The surface this nanobody covers is made of an acidic helix end, the loop that follows it, and one face of a later helix where polar and greasy side chains mix. It belongs to a DUF1233 family excisionase from Alkalinema sp. RU_4_3. All structures and binding effects here are estimates from modeling, with no experiment behind them.

Target sequence: MNRDLMRGSEVRALLGISKKTLQRYRDDDWHEGIHYFKPKQQCYYNRPLIEDWIRNHGSDPAAHQRAMEAWLKANQTQKRSRG

Starting nanobody: QVQLQESGGGLVQAGGSLRLSCAASGNVIIIKNMGWYRQAPGKERELVASITHKGGTYYADSVKGRFTISRDNAKNTVYLQMNSLKPEDTAVYYCAASEKANSRTARLPESGVYYWGQGTQVTVSS

Here is the predicted structure of the unmutated complex.
């Protein structure tokens, strides 16, 4: 299991929240492509940034903003290998 | 860091139309909600219209049916089409952006991180 990606049930367990609250966080607080990804029908969550958000969004929102920016800058568009 | 640049303000006769634009640059992926506030001389700044990244919209009662907010996510730009303008619409219009949304109301939230443009003057003469 890739510990850097979580499924919705793992996020709900980590935060102690309902499915409805998880959806509200996606809609209002979290950014697709940063905190979570939806390649098809299901969401996968960026564990390091969700954990940083838990620690910092209330007490030091600027720290979480820097964490998001750093992750985004480090994660460039993946290259395809083709002959 | 997000920078907002407004354009499209000016002088217009009552009953006329204007279209404001606000282009966002910098770390634009973190923007969830964008909108327009206005402030007339001697009055408090008021939310006029806002739009979420998913396209939900809010309008103040005083502008419903006359103003339309829209968003081009590819250009990171929000537009305010203002029709049937009245002298009471005279104000400085400010673009605002937030990292946080309110998906139930589509209003810009009072809390969270806000970015502001410098404002553009709209003057409606009778």
């Amino acid at each position: 299991m890739n510990r850097d990606l979580m499924r919705g049930s793992e996020v709900r367990a980590l935060l102690g929240i309902s499915k409805k609250t998880l959806q509200r966080y996606r809609d209002d607080d979290w950014h697709e492509g940063i905190h979570y990804f939806k390649p098809k029908q299901q969401c996968y969550y960026n564990r390091p940034l969700i954990e940083d958000w838990i620690r910092n969004h209330g007490s030091d929102p600027a720290a979480h903003q820097r964490a998001m920016e750093a992750w985004l800058k480090a994660n460039q568009t993946q290259k395809r290998s083709r002959g | 860091q997000v920078q907002l640049q407004e354009s499209g303000g000016g002088l217009v006769q009552a009953g006329g139309s204007l279209r404001l634009s606000c282009a966002a640059s910098g770390n634009v992926i973190i923007i969830k909600n964008m909108g327009w506030y206005r402030q007339a001389p001697g009055k408090e700044r008021e939310l006029v219209a806002s739009i979420t990244h998913k396209g939900g919209t809010y309008y103040a009662d005083s502008v419903k049916g006359r103003f339309t907010i829209s968003r081009d996510n590819a250009k990171n730009t929000v537009y305010l089409q203002m029709n049937s303008l009245k002298p009471e619409d005279t104000a400085v219009y400010y673009c605002a952006a937030s990292e946080k949304a309110n998906s139930r109301t589509a209003r810009l939230p009072e809390s969270g991180v806000y970015y502001w443009g410098q404002g553009t003057q709209v003057t409606v003469s009778s």

Numbering is sequential along each chain, not an antibody scheme. The target's acidic stretch is D27, D28 and D29, its loop includes W30 and H31, and the later helix presents P61, A62, Q65, M68, E69 and L72. Every swap is in the binder, and each variant is compared with the baseline, the best design so far. The first baseline is the starting nanobody, which the model cannot place reliably on the target.

## A101K

This swap puts a long, positive side chain in CDR3, where A101 has no dependable contacts to report. Scored against the baseline, the variant is predicted to bind worse. Its placement is still uncertain, so no contact explains the drop.

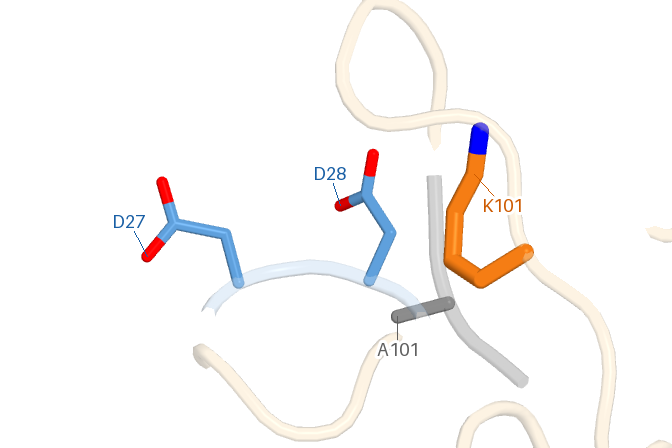
A101K near target D27 and D28, with the old side chain gray, the new one orange and target residues blue. Each close-up shows one of several predicted models, with close polar atoms joined by dashes; the discussion ignores those that don't recur across predictions.

## N27S/E99K

N27 in CDR1 shrinks and E99 in CDR3 reverses its charge; neither has known partners yet. Per the model, N27S/E99K probably leaves affinity about the same. K99 hydrogen bonds to target Q65 and S27 finds no lasting partner, and the baseline stays.

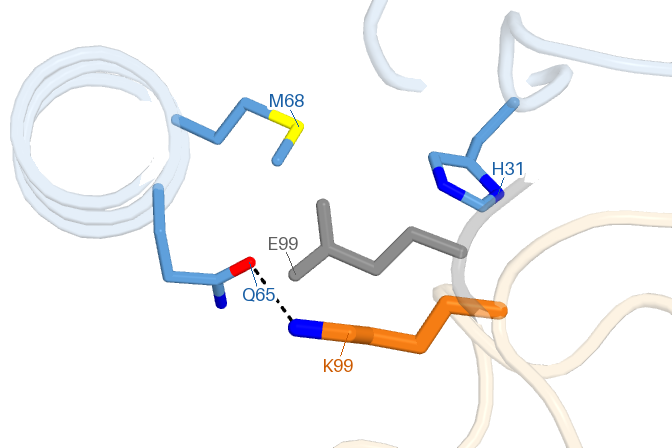
E99K with target H31, Q65 and M68.

## K32I/K100A

Lysines in CDR1 and CDR3, both without established contacts, become nonpolar. The computed verdict is reduced binding. The model cannot settle on a position for this variant either. Losing positive charge might hurt near an acidic surface, but that is only a guess.

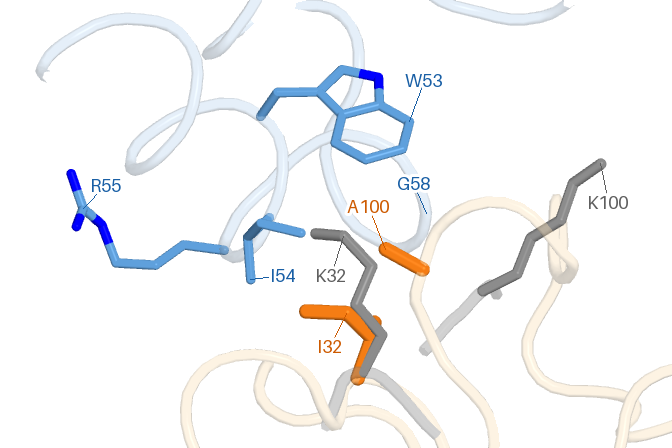
K32I/K100A with target W53, I54, R55 and G58, the old binder laid onto the new pose.

## I30L

I30 in CDR1, also without known partners, becomes its isomer leucine. Against the baseline, predicted binding is better. The nanobody now has a defined position, with L30 resting against target M68. Leucine branches one carbon farther from the backbone than isoleucine, which may fit this hydrophobic spot better. I30L joins the baseline.

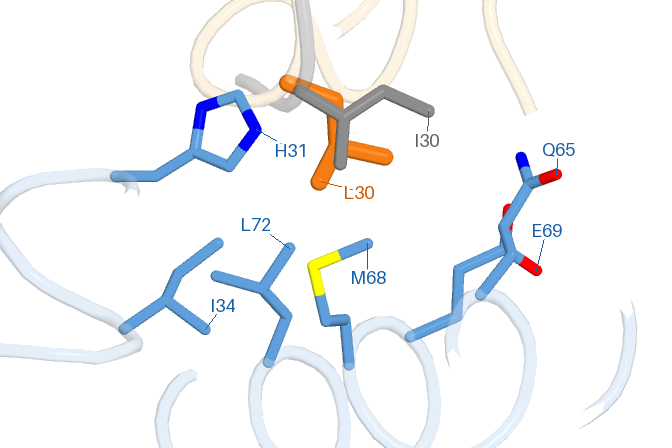
I30L with target H31, I34, Q65, M68, E69 and L72.

## L30R/Y115L

L30 lies against target M68, and Y115, at the end of CDR3, hydrogen bonds to target Q65. The model suggests that L30R/Y115L sharply lowers affinity. The defined position is lost. Arginine brings a charge to a greasy contact and leucine lacks tyrosine's hydroxyl, so either could be responsible.

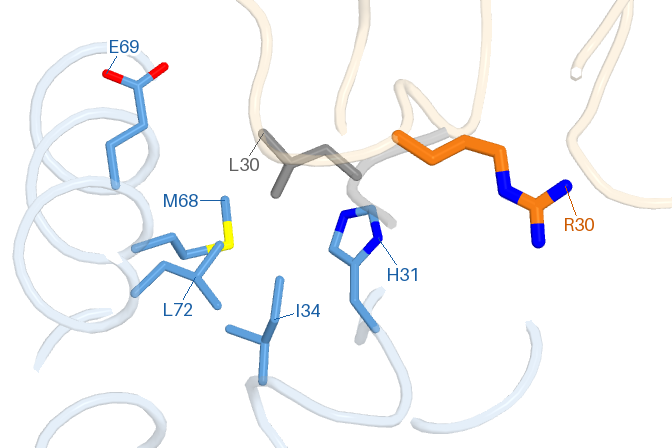
L30R with target H31, I34, M68, E69 and L72.

## N27H/E99L

N27 only grazes target E69 and L72. E99 hydrogen bonds to target Q65 and, through its backbone, to H31. The prediction is essentially unchanged binding.

H27 leans on L72, while L99 keeps the backbone bond and packs against Q65 instead of bonding to it. Binder L30 and Y115 gain contacts with E69, and L30 with H31, but binder K32 leaves D29. The changes may cancel out, and neither swap is kept.

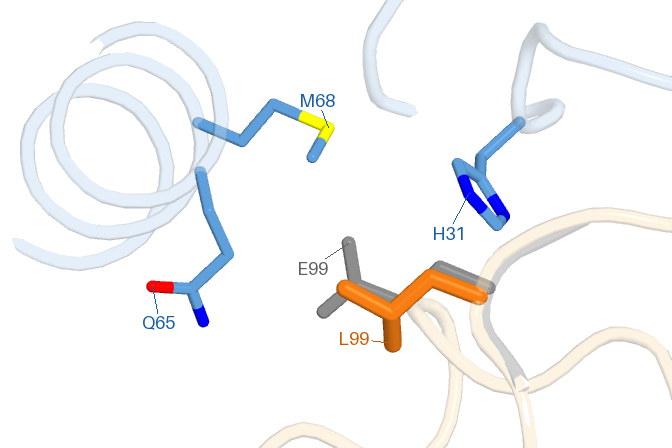
E99L with target H31, Q65 and M68.

## E99S/K100R

E99, with its bonds to target H31 and Q65, becomes serine. K100, which skims target D28, D29 and H57, becomes arginine. Compared with the baseline, this variant is predicted to bind better.

S99 preserves the bonding without a negative charge. R100 lies against H57 and hydrogen bonds to its side chain and backbone, as arginine's broad, donor-rich tip allows. Either could account for the gain, and both are carried forward.

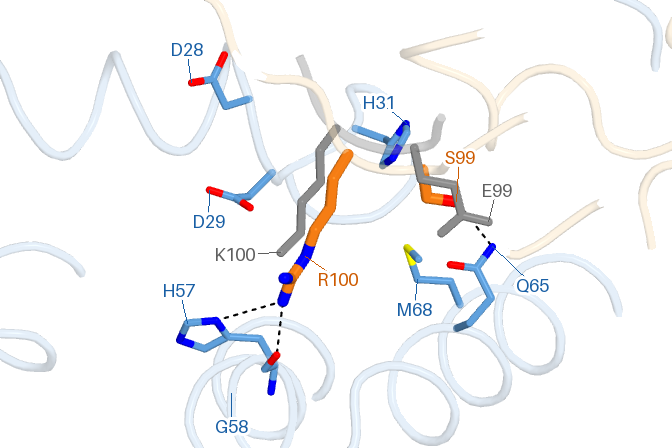
E99S/K100R with target D28, D29, H31, H57, Q65 and M68.

## N102D/Y114F

In CDR3, N102 makes only glancing contact with target D28, and Y114 sits against target Q65. Per the model, N102D/Y114F probably boosts affinity.

F114 now covers P61 and A62 as well as Q65, perhaps because a ring without a hydroxyl settles more easily onto these nonpolar residues. D102 puts a negative charge beside D28, which would normally repel. That makes F114 the likelier source of the gain, though neither is tested alone. Both enter the baseline.

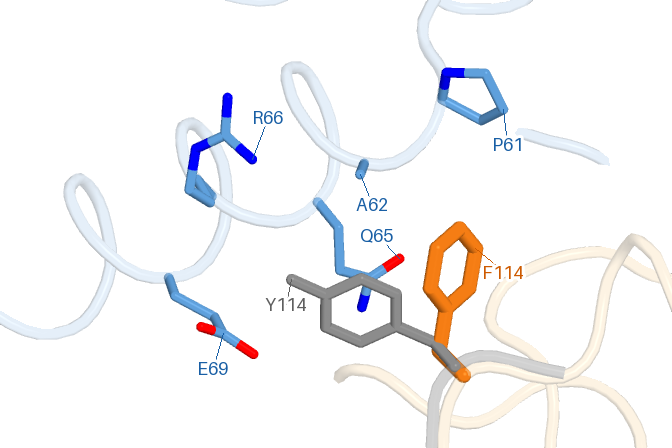
Y114F with target P61, A62, Q65, R66 and E69.

## A101V/G112D

A101 forms a backbone-to-backbone hydrogen bond with target D28, while G112, also in CDR3, has no regular partner. The modeled verdict is weaker binding.

V101 keeps the bond and adds packing against D28, and D112 stays off the target. However, binder K32 loses contact with W30, and binder S103 loses its backbone bond to D28. Those losses may outweigh the extra packing.

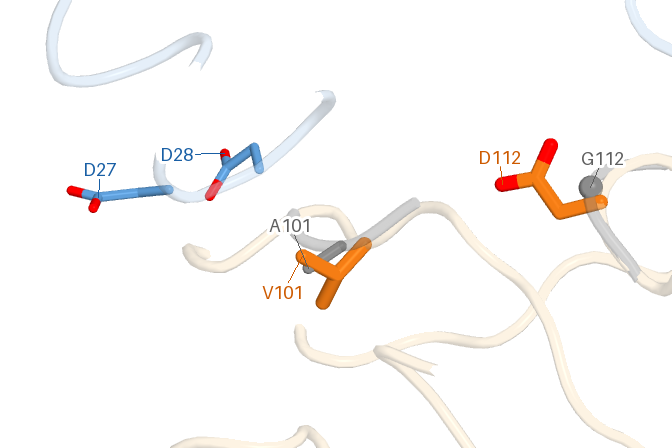
A101V/G112D with target D27 and D28.

## N27D/I31L/F114Y/Y115R

In CDR1, N27 rests on target L72 and I31 brushes target H31. In CDR3, F114 covers target P61, A62 and Q65, and Y115 hydrogen bonds to Q65 and E69. Set against the baseline, predicted binding is far worse.

The model no longer finds a reliable placement. Several contacts with the later helix change at once, which may be the problem, but no single swap can be blamed.

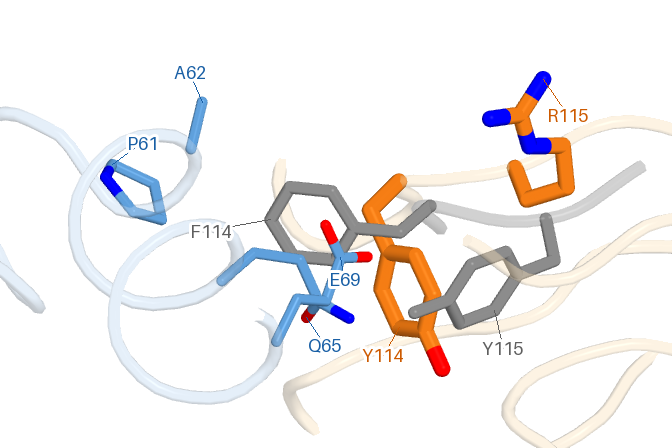
F114Y/Y115R with target P61, A62, Q65 and E69.

## S99N

S99 bonds to target Q65 and, by its backbone, to H31. According to the model, S99N probably lowers affinity.

N99 makes the same bonds, but binder F114 slips off P61 and A62, and Y115 loses its bond to E69. The cost seems to fall on the neighbors: a swap can keep its own contacts and still disturb the rest of the loop.

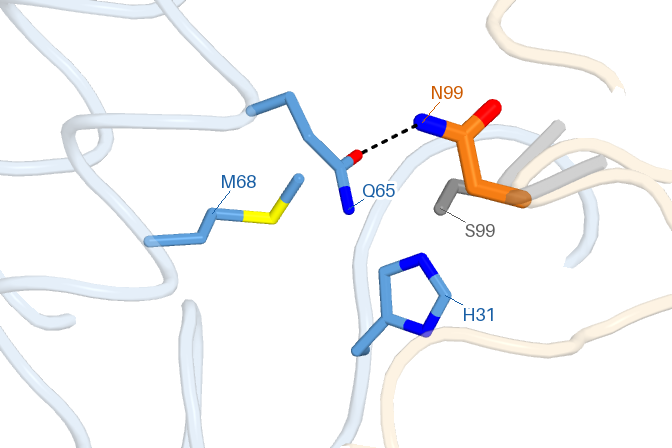
S99N with target H31, Q65 and M68.

## H53D/S99N/A101V/F114Y

H53 in CDR2 hydrogen bonds to the backbone of target D27. S99 holds target H31 and Q65, A101 bonds to D28, and F114 spans P61, A62 and Q65. The computed verdict is reduced binding.

D53 has no stable partner, and Y114 touches only Q65. N99 and V101 keep their bonds, with V101 also packing on D28, but binder K32 lets go of D29 and S103 loses its backbone bond to D28. The drop plausibly reflects losses on both sides of the site.

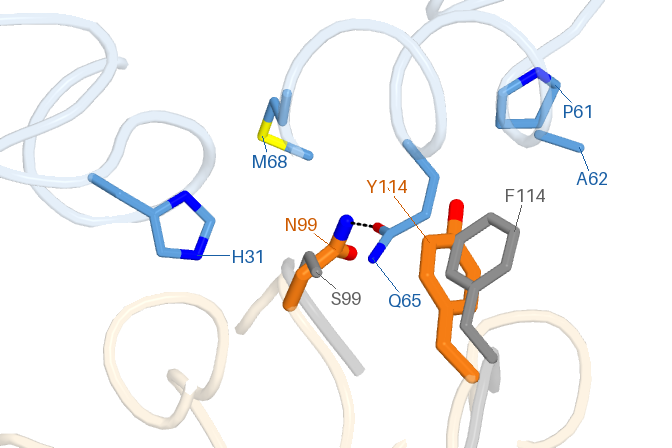
S99N/F114Y with target H31, P61, A62, Q65 and M68.

## M34E/H53K/A101V/G112D

M34 in CDR1 and G112 make no consistent contact, while H53 and A101 bond to the backbones of target D27 and D28, respectively. Scored against the baseline, this variant is predicted to bind better.

The contacts do not explain why. V101 adds packing on D28, but E34, K53 and D112 have no steady partners, and S103 again loses its backbone bond. Since A101V/G112D fared worse by itself, M34E, H53K or both must make the difference here. K53 might feel a longer-range attraction to the acidic stretch. All four swaps are kept.

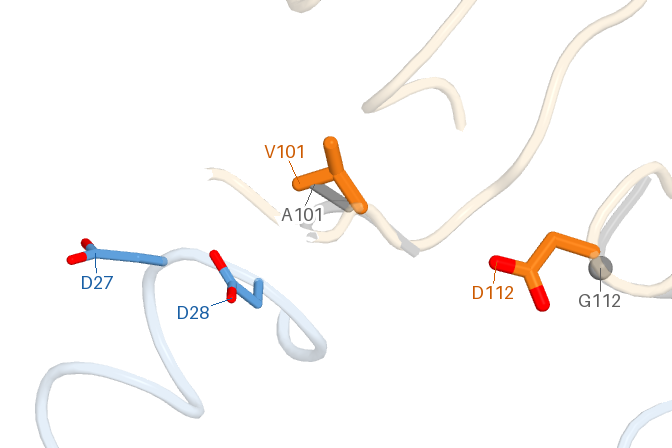
A101V/G112D with target D27 and D28.

## S99N/V101A/D112R/F114Y

These swaps all fall in CDR3, where S99 bonds to target H31 and Q65, V101 bonds to and packs on D28, D112 is free, and F114 covers P61, A62 and Q65. The model points to much lower affinity.

N99 and A101 retain their bonds, R112 finds no partner, and S103 regains its backbone bond to D28. But A101 gives up the packing, Y114 keeps only Q65, and binder K32 leaves D29. S99N already hurt alone, so it probably contributes.

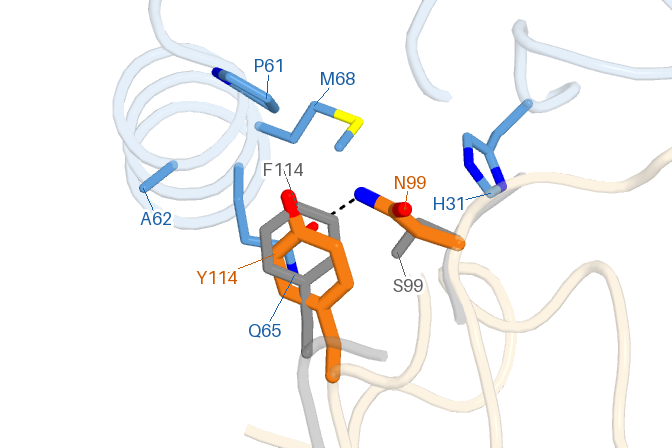
S99N/F114Y with target H31, P61, A62, Q65 and M68.

## K54M/R100S/V101A/Y115H

K54 in CDR2 forms a salt bridge with target D27. In this baseline R100 just grazes D28 and D29, V101 bonds to and packs on D28, and Y115 bonds to Q65 and E69. The predicted verdict is greatly reduced binding.

M54 and H115 hold no lasting contacts, and A101 keeps only its backbone bond. Binder K32 also loses D29, and F114 loses P61. S100 gains a hydrogen bond to D29, but that seems a poor trade for the salt bridge and the tyrosine's bonds.

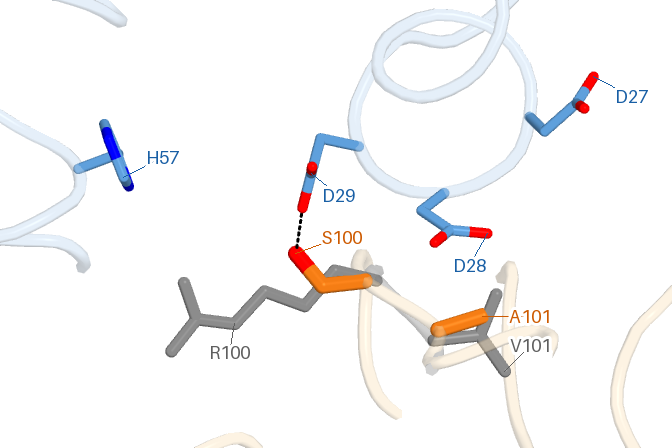
R100S/V101A with target D27, D28, D29 and H57.

## N27I/Y115F

N27 now hydrogen bonds to target E69 as well as resting on L72, and Y115 bonds to Q65 and E69. Relative to the baseline, computed binding is worse.

I27 packs against E69 and Q78, F115 hardly reaches Q65, and binder L30 loses L72. Both swaps remove a group that bonded to E69, suggesting that this polar part of the helix prefers hydrogen-bond partners to plain hydrocarbon.

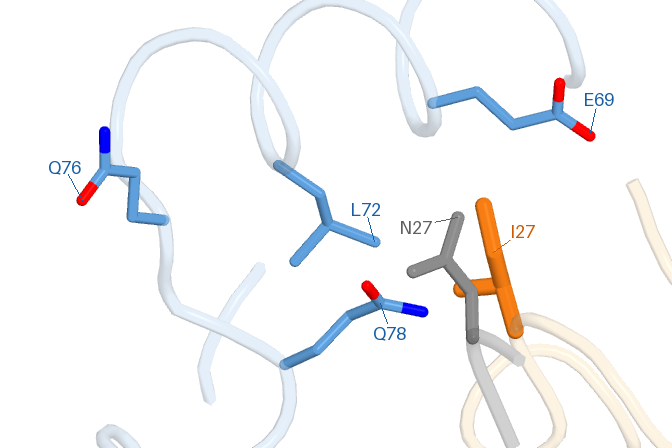
N27I with target E69, L72, Q76 and Q78.

## N27D/S99G/R100K/V101L

N27 contacts target E69 and L72, S99 bonds to H31 and Q65, R100 skims D28 and D29, and V101 bonds to and packs on D28. Per the model, this combination probably lowers affinity a great deal.

D27 in the binder keeps L72 but no longer bonds to E69, a fellow acid. G99 has no side chain to offer Q65. K100 and L101 behave much like their predecessors, while binder K32 leaves D29 and D102 moves away from D28. The missing bonds to the helix are a plausible cause.

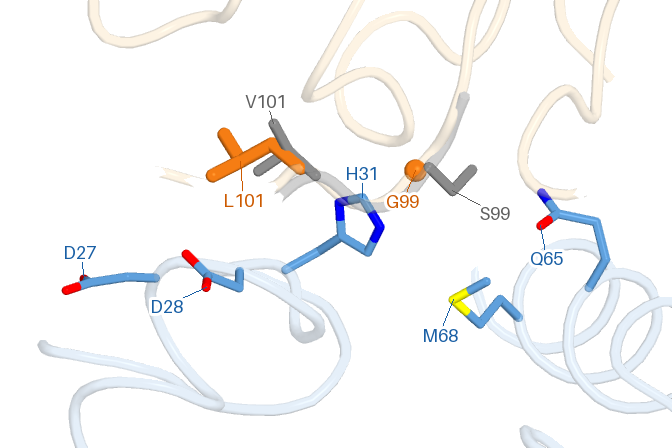
S99G/V101L with target D27, D28, H31, Q65 and M68.

## T52S/S98A

T52 in CDR2 and S98 in CDR3 each get a little smaller, and neither has a steady contact with the target. The model's verdict is improved binding.

The new residues stay off the target too, and V101 actually loses its packing on D28. The contacts offer no explanation, though smaller side chains could let the loops sit more comfortably. Both swaps join the baseline.

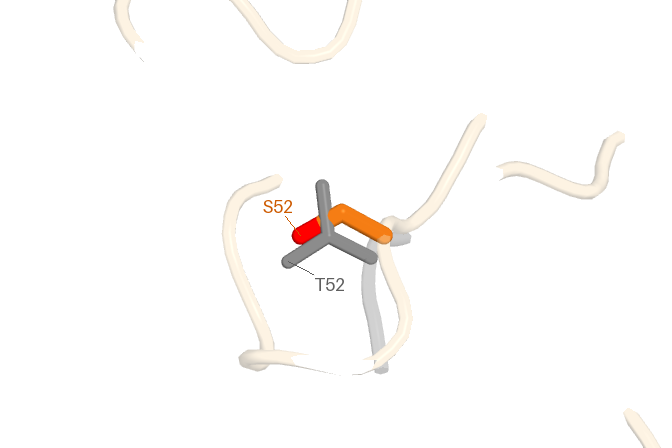
T52S, with no target residue close enough to be drawn.

## L30H

L30 nestles against target M68, E69 and L72. Scored against the baseline, L30H is predicted to bind far worse.

The nanobody loses its defined position through this swap alone. A flat, polar ring is probably a poor match for methionine and leucine. Since isoleucine also fell short here, shape appears to matter along with hydrophobicity.

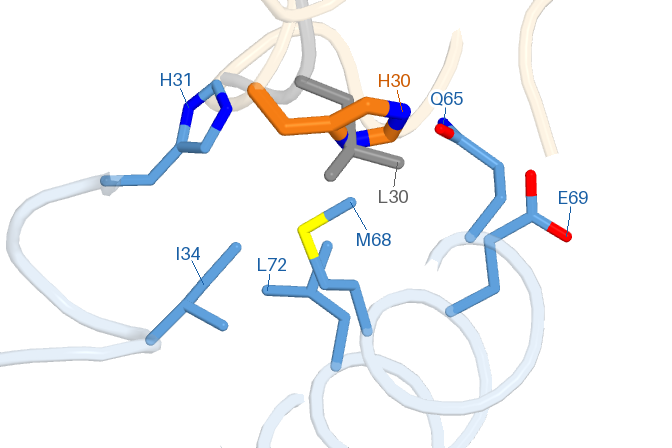
L30H with target H31, I34, Q65, M68, E69 and L72, the variant laid onto the earlier design's pose.

## What this target wants

The best design carries I30L, M34E, T52S, H53K, S98A, E99S, K100R, A101V, N102D, G112D and Y114F. It is predicted to bind far better than the start, and the model places it with confidence.

Final nanobody: QVQLQESGGGLVQAGGSLRLSCAASGNVILIKNEGWYRQAPGKERELVASISKKGGTYYADSVKGRFTISRDNAKNTVYLQMNSLKPEDTAVYYCAAASRVDSRTARLPESDVFYWGQGTQVTVSS

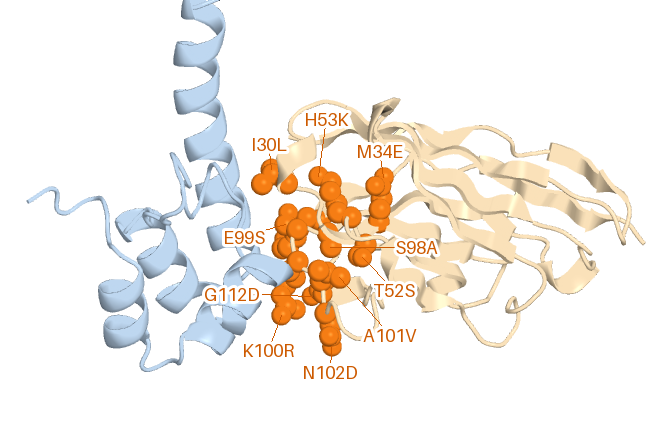
The final complex, with the target pale blue, the binder pale orange and side chains that differ from the start as orange spheres.

Along the later helix, the predictions favor matching each spot's chemistry. Leucine at binder position 30, against target M68, E69 and L72, has the clearest support, with I29 and N27 also covering L72. Phenylalanine at 114 suits P61 and A62. Target Q65 takes hydrogen bonds from binder S99 and Y115, and Y115 also reaches E69. Every variant that replaces this tyrosine fares worse, though always alongside other swaps.

At the acidic stretch, the predictions favor positive side chains. In the final model, binder K54 pairs with target D27 and R100 with D29, while K32 lies along D28 to H31 and bonds to the backbones of R26, D27 and W30. The backbones of binder I29 and S99 hold target H31, and V101's backbone and S103 hold D28. Binder D102 remains close to a like charge and is not a feature to copy on this evidence.

The predictions argue against histidine or isoleucine at binder position 30 and asparagine at 99. Less directly, they discourage arginine at 30, aspartate at 27, tyrosine at 114, and giving up K32, K54 or the hydroxyl of Y115.